Interviewer: The target is a phosphoribosyltransferase domain-containing protein from Pseudoalteromonas.

Target sequence: MSLARALTHTLFPCYCPCCHSPVDVQGICAPCLSALPLFAPGQGNLLLRADIQAQFNLPCCDGLIACGWYRGMLKRWLCELKLRQRSHAACLLRQVIAHQWQCYCAEQIIDVDAAILIPLPRHRLITRGFNQVMQTWGRVIETQLTILPVLSKHMTPAQQSLNRRARLKNQAQAFRLEGDLTGRQILLVDDVITTGATINAAAQLCRRAGAAQIWACATCLTPY

Starting minibinder: MKYKLDLEIMKEILELDDDELEILFEGVGDYVKENPEKLPDAPGVSIKNYDENDPEINEKYAEAFIGFLKEEHGWDEEEIDELFKN

Folding the sequences together gives this model.
């Protein structure tokens, strides 16, 4: 640390937003990051792991990356953002995502040219017009990737025949994709992948629209 | 009673586990604290204080949840009815 930087840090100190320990650069400190249930970026495509293949079904995807497991502080921050709209949680999640994303890009594991964000279902506690994925992944990647507004939700005729309670539960299952993705290498982004069913349904539409590669991407995978 | 809070229905429809439900209760508790003139009889909203077998507590908690969902999450009457109506 240079003398000029040391003087600036003394006059304008930075603190870890998790533990409040002093840090040289604004952001989550290394001890707090190491306490998160993160995947090591050097593992590359998570779909190549046997334990991931056994738990998640992503046949329309060529690869999978994620920040970590859906537990502990990652789970807490995702829930606080989704259920309580806490902007501080979004800020913390973006820092973790930026760190993991930078590592994946530096290792050249992923070669994508555009992103598509999964629209969140209304039957979950989501404020109208609020997209948790946009507030996290979108804010991190928008300087590097074009985010394509081609994927939306709609109610199918079969879903329209359901009673009120079943429709409320089922809204997240029907996607429509409008656009041509011929030759595109797509990053398909969600907040949490539980089984892969939702993100794979979107991936199937991307493939039908001509996508050459589809990488599933999430903040968290649900542990078994 | 027109509306009731049913935790199992909420967990099923909102796809919540116990940890997520606790965080939702924290959000409703904060909403109640910030709106005492609207919800004067619902202090101390938390999963620990909830007694589903007490009809007065259930009614107060249902009112608090409904207020929270309408005001903080923009839910309409149809959505409220689907989650809370008997």

All structures and binding outcomes here are predicted by a model rather than measured.

What happens with binder substitutions E12->W and L14->Q? In helix 1, E12 forms a salt bridge with target K169, and L14 rests against target L125.

Designer: The predicted effect is strongly negative, and no reliable complex emerges. Losing either the charge pair or the hydrophobic contact could be responsible.

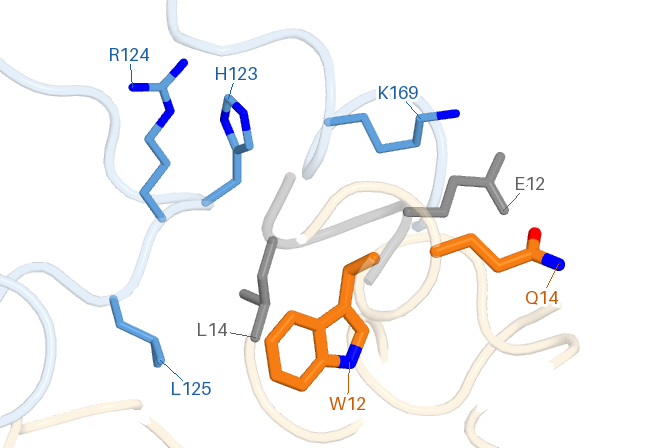
Binder E12->W and L14->Q overlaid on the earlier pose near target L125 and K169, with old side chains gray, new ones orange and target residues blue. Only one of the repeated predictions is pictured each time, with dashes for its possible hydrogen bonds; the text follows the consensus of the predictions, so the two can differ.

Interviewer: What about I23->R with E72->D? I23, in helix 2, sits among target R76, C79, E80, L83 and R84. The backbone of E72, in helix 3, hydrogen-bonds to target Q85 and T127.

Designer: Predicted binding is greatly reduced, leaving the binder's placement uncertain. Arginine may be repelled by the target's arginines, though its effect isn't isolated.

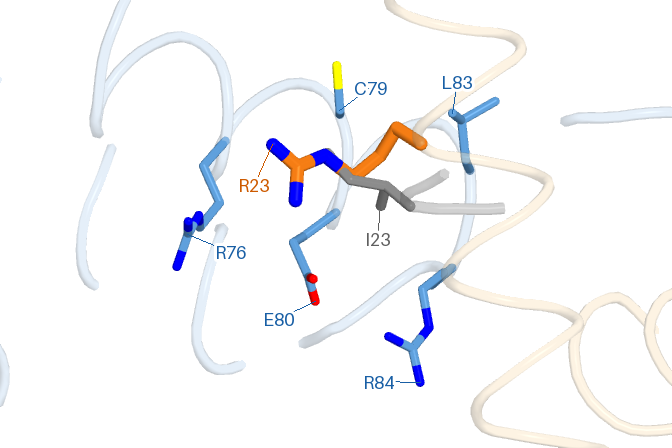
Binder I23->R near target R76, C79 and R84.

Interviewer: And K70->L, H73->F and E82->A? In helix 3, K70 has no lasting contact, while H73 touches target L83, Q85 and L125. E82, in helix 4, meets target R164 and R165.

Designer: Predicted binding is essentially unchanged, so the starting design stays. L70 remains unengaged, F73 lies against target L83, L125 and I126, and A82 adds target L168. These nonpolar gains may offset histidine's lost hydrogen bond to the target backbone.

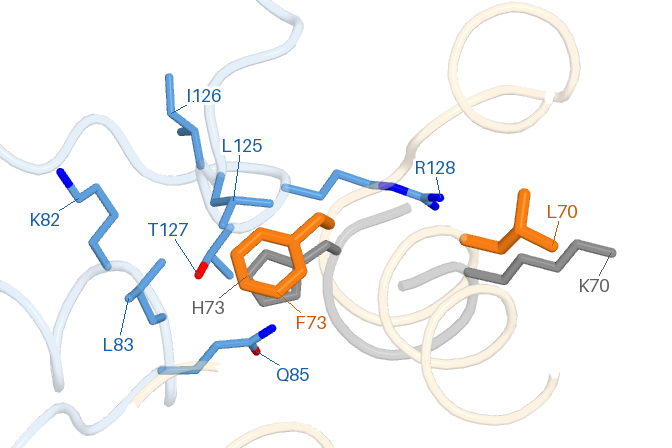
Binder H73->F and K70->L with target L83, L125 and I126.

Interviewer: How do E12->L, E26->R and E82->K fare? These glutamates meet target K169, R76/R84 and R164/R165, respectively, with E26 on helix 2.

Designer: The predicted effect is sharply negative, with no dependable binding arrangement. Removing acids and adding positive charge probably suits this basic surface poorly.

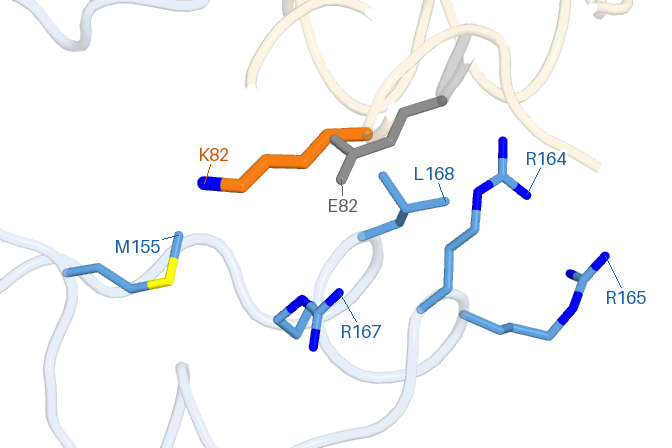
Binder E82->K near target R164, R165 and R167.

Interviewer: Consider I9->E and D19->E. I9, in helix 1, leans on target R165, and D19, in helix 2, pairs with target K75.

Designer: Predicted binding is improved, making this the running best. E9 forms salt bridges with target R165 and K169, although binder E12 loses its own. The longer E19 keeps its bridge and also lies along target K75. Better charge matching at either site could explain the gain.

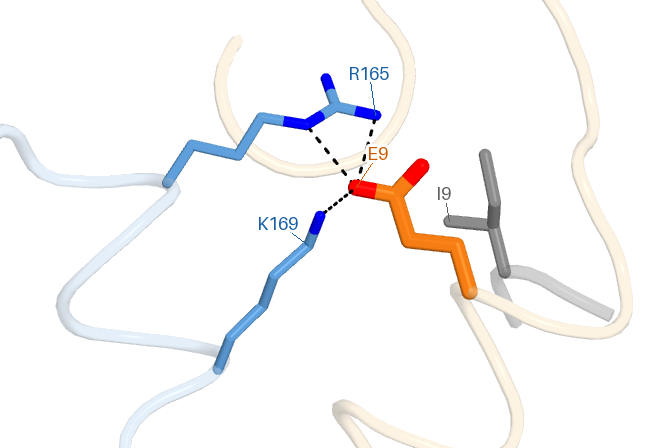
Binder I9->E near target R165 and K169.

Interviewer: Suppose E72->K accompanies H73->F and E82->A. E72's backbone bonds to target Q85, H73 hydrogen-bonds with target L83, T127 and R128, and E82 contacts target R164 and R165.

Designer: The predicted effect is positive, and all three carry forward. K72 keeps the backbone bond and settles against target Q85. F73 meets target L83, L125 and I126, while A82 adds target L168. Nonpolar packing plausibly helps. It is tempting to credit K72, since the other two were in a neutral design earlier, but the background also differs.

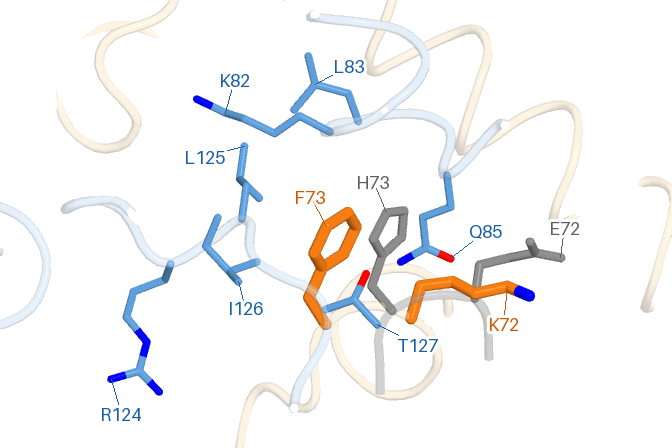
Binder H73->F and E72->K near target L83, Q85, L125 and I126.

Interviewer: What of L39->F and E78->D? Loop residue L39 has no persistent contact, and E78, in helix 4, touches target R164.

Designer: Predicted binding stays about level, and neither is kept. F39 doesn't engage the target. D78 gains a salt bridge to target R164, so an extra charge pair is no guarantee of improvement.

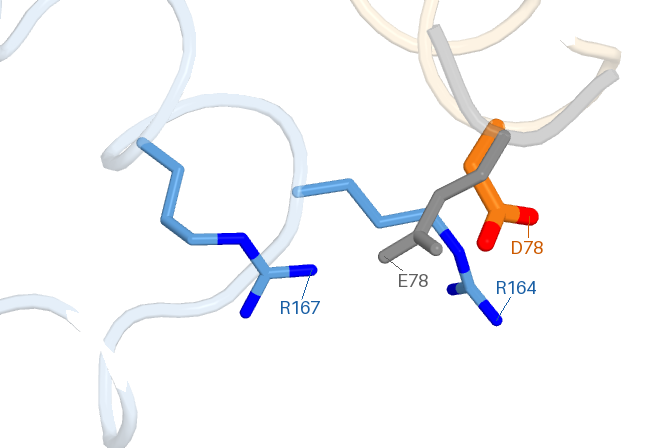
Binder E78->D near target R164 and R167.

Interviewer: And E12->Q with F73->E? In the running best, E12 pairs with target K169, and F73 covers target L83, L125 and I126.

Designer: Predicted binding is much reduced. Q12 only grazes target Q171. E73 hydrogen-bonds to target Q85 and T127 but retains only L125 of that hydrophobic patch. The lost packing and salt bridge may both matter.

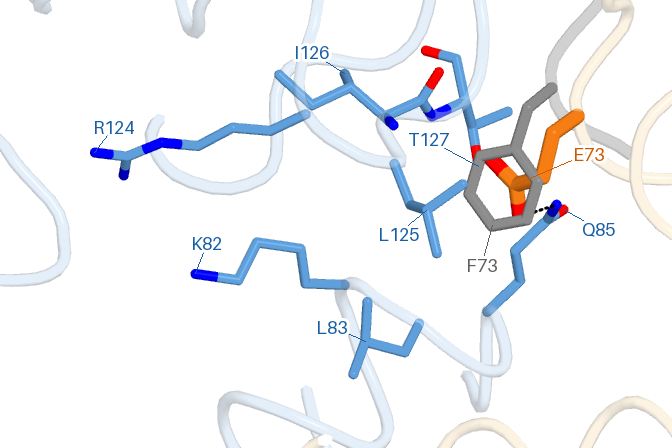
Binder F73->E near target Q85, L125 and T127.

Interviewer: Take E20->L and A82->P. E20, in helix 2, hydrogen-bonds to target Y70 and touches K75 and C79. A82's backbone bonds to target R165.

Designer: There is a large negative predicted effect, and the binder cannot be placed reliably. Leucine cannot make glutamate's hydrogen bond, and proline may distort helix 4.

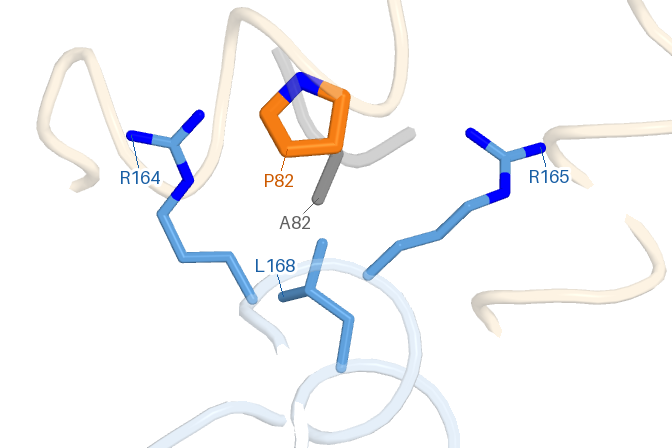
Binder A82->P near target R164, R165 and L168.

Interviewer: How about E15->M and F73->L? Loop residue E15 has no stable partner, while F73 sits on the hydrophobic patch.

Designer: Predicted binding is reduced. M15 reaches target Q171, and L73 touches target L125, I126 and T127 but leaves L83. Leucine may span the patch less well than the ring, though methionine could contribute.

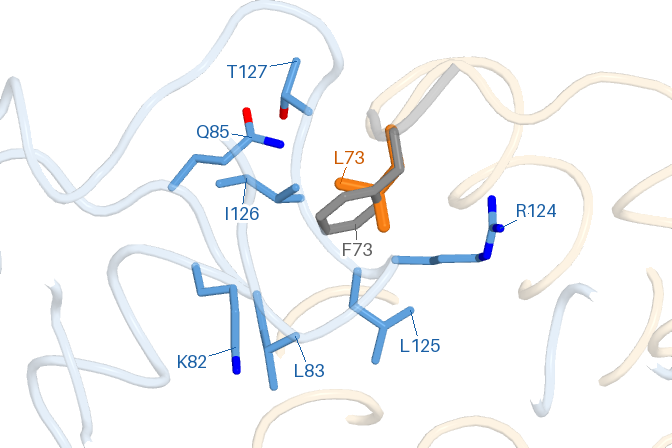
Binder F73->L near target L83, L125 and I126.

Interviewer: What follows from D17->Y and D81->E? Loop residue D17 bridges to target K75, and D81, in helix 4, lacks a regular contact.

Designer: The predicted effect is heavily negative. Y17 merely brushes target T222, and E81 stays unengaged. The missing salt bridge is the likelier cause.

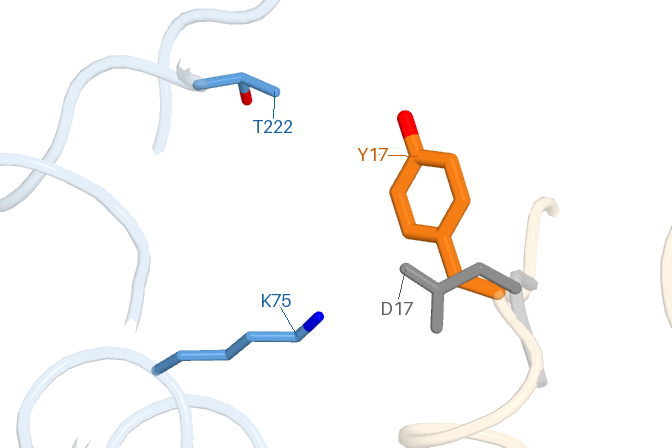
Binder D17->Y near target K75 and T222.

Interviewer: And E15->D, F73->K and D81->E? Of these, only F73 has consistent contacts, with target L83, L125 and I126.

Designer: Predicted binding is roughly unchanged, so the running best stands. K73 lies along target L125, I126 and T127, hydrogen-bonding to T127 and the backbones of K82 and L125. E81 pairs with target R164, and D15 skims target Q171. Lysine's long carbon chain and polar tip may compensate for the ring.

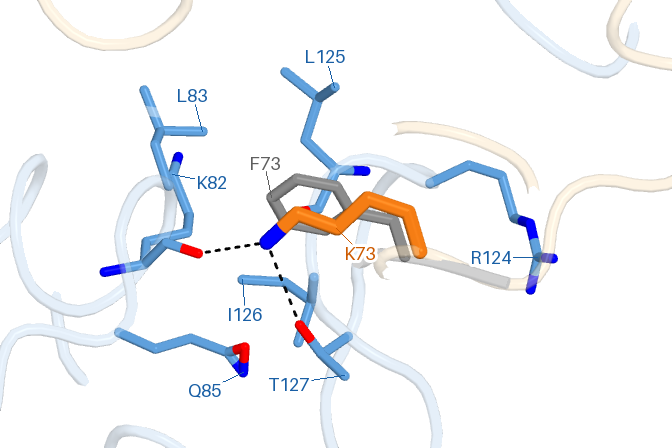
Binder F73->K near target K82, L125 and T127.

Interviewer: What do F68->Y and E79->Q do? F68, in helix 3, lightly contacts target L83, as E79, in helix 4, does target L168.

Designer: Predicted binding is improved, and both join the running best. Y68 hydrogen-bonds to the backbone of target L83, while Q79's contact remains marginal. The added hydroxyl is a plausible explanation, but no design separates the two.

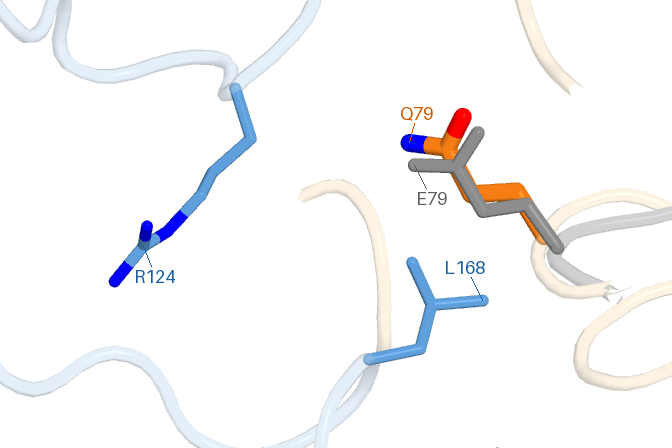
Binder E79->Q with target R124 and L168.

Interviewer: Consider Y68->F, L69->K and F73->W in helix 3. Y68 makes that backbone bond, L69 grazes target L125, and F73 covers target L83, Q85, L125 and I126.

Designer: The predicted effect is strongly negative. F68 loses the bond, K69 has no lasting contact, and W73 meets target K82, L83, Q85 and T127, leaving L125 and I126. The larger ring may fit poorly, though any of the three could contribute.

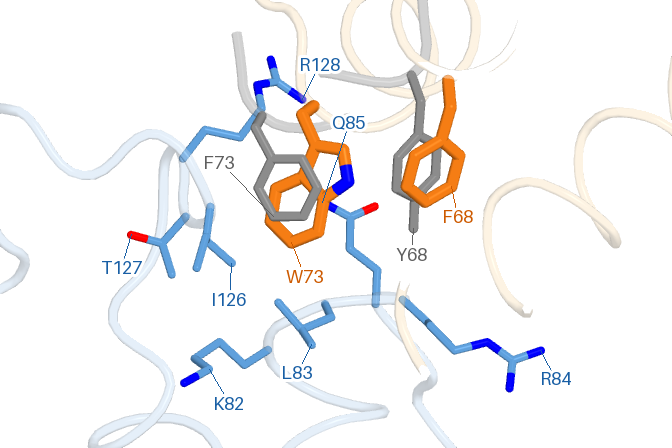
Binder F73->W and Y68->F near target K82, L83 and Q85.

Interviewer: What about L24->V and D30->L in helix 2? L24 touches target L83, and D30 bridges to target R84 and R86.

Designer: Predicted binding is sharply reduced. V24 preserves its contact, but L30 scarcely reaches target R84, which points toward the lost salt bridges.

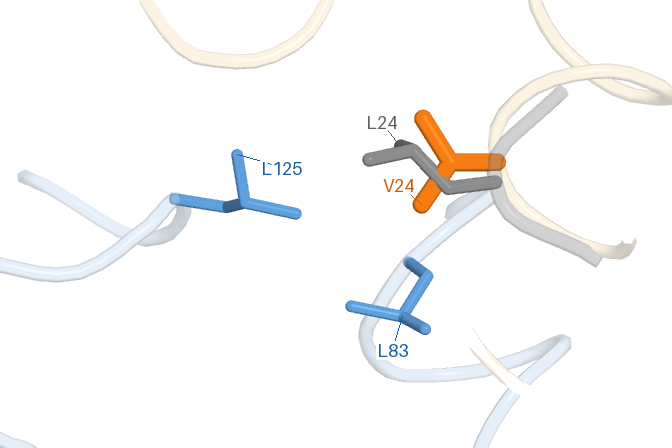
Binder L24->V near target L83 and L125.

Interviewer: And E19->R, I23->A and E78->Y? E19 pairs with target K75, I23 nestles against target R76, C79 and R84, and E78 now bridges to target R167.

Designer: The predicted effect is severely negative, without a trustworthy complex. Reversing one charge, removing another and shrinking a packing residue probably add up.

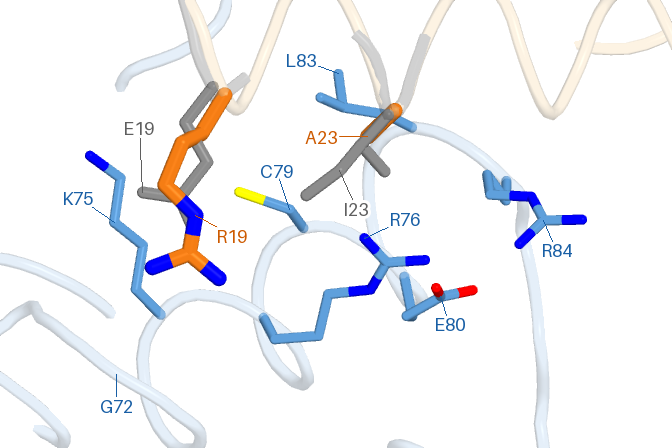
Binder I23->A and E19->R overlaid on the earlier pose near target K75, R76 and C79.

Interviewer: How do I23->V and Y68->I compare? I23 has those same neighbours, and Y68 bonds to target L83.

Designer: Predicted binding is reduced. V23 touches target C79 and E80 but leaves R76 and R84. I68 disengages, and binder F73 loses target L83. Both replacements may be too short.

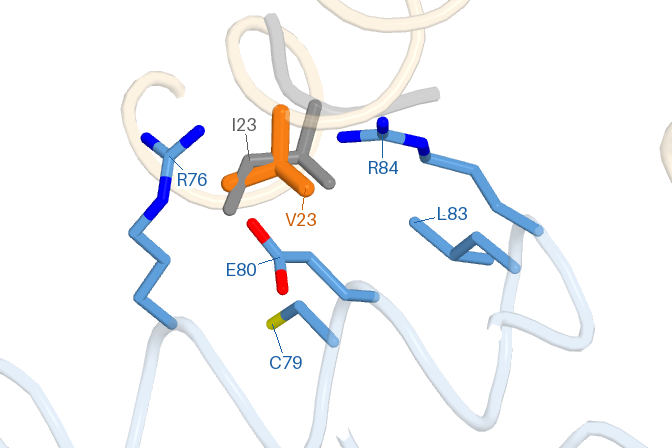
Binder I23->V near target C79, E80 and R84.

Interviewer: What happens with D17->W and A82->L? D17 pairs with target K75, while A82 touches target R164 and L168 and bonds to R165.

Designer: Predicted binding is greatly reduced. W17 trades its salt bridge for packing against target Y70 and T222. L82 retains only target R164, and binder E78 loses its contacts. The missing charge or crowding at helix 4 could be responsible.

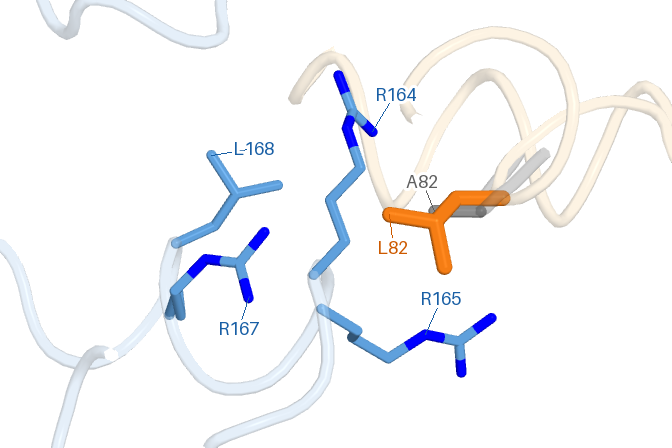
Binder A82->L near target R164, R165 and L168.

Interviewer: Which design is best overall?

Designer: The one carrying I9->E, D19->E, F68->Y, E72->K, H73->F, E79->Q and E82->A. Its predicted binding is greatly improved over the start, and its interface is modelled with confidence.

Its sequence: MKYKLDLEEMKEILELDDEELEILFEGVGDYVKENPEKLPDAPGVSIKNYDENDPEINEKYAEAFIGYLKEKFGWDEEQIDALFKN

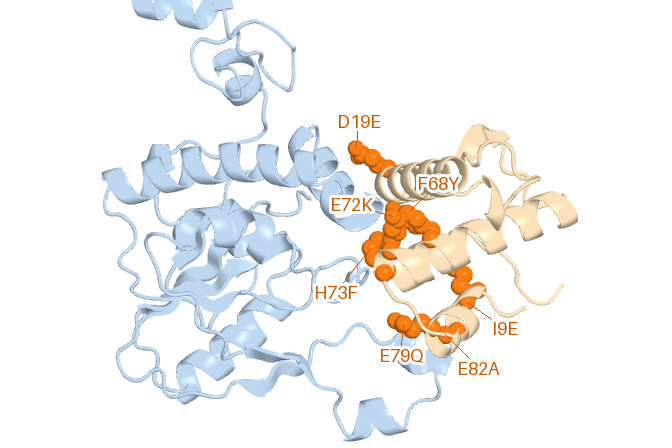
The whole final complex, with the target pale blue, the binder pale orange and substituted side chains as orange spheres.

Interviewer: What does this target want from a binder?

Designer: The predictions favor acidic side chains around a hydrophobic centre, although individual preferences are inferred from combined substitutions. Binder E9 pairs with target R165, binder D17 and E19 with target K75, and binder E20 with target Y70 and R122. Binder E26 and D30 serve target R76, R84 and R86, and binder E78 meets target R167.

For packing, they favor isoleucine at binder position 23 against target C79, and phenylalanine at 73 across target L83, L125 and I126, with lysine apparently tolerated there. They also favor tyrosine at 68 to reach the target backbone, and a small alanine at 82 beside target L168.

They disfavor making the salt-bridging acids hydrophobic or positive, shortening or charging binder I23, removing Y68's hydroxyl, placing glutamate, leucine or tryptophan at 73, and putting lysine, proline or leucine at 82.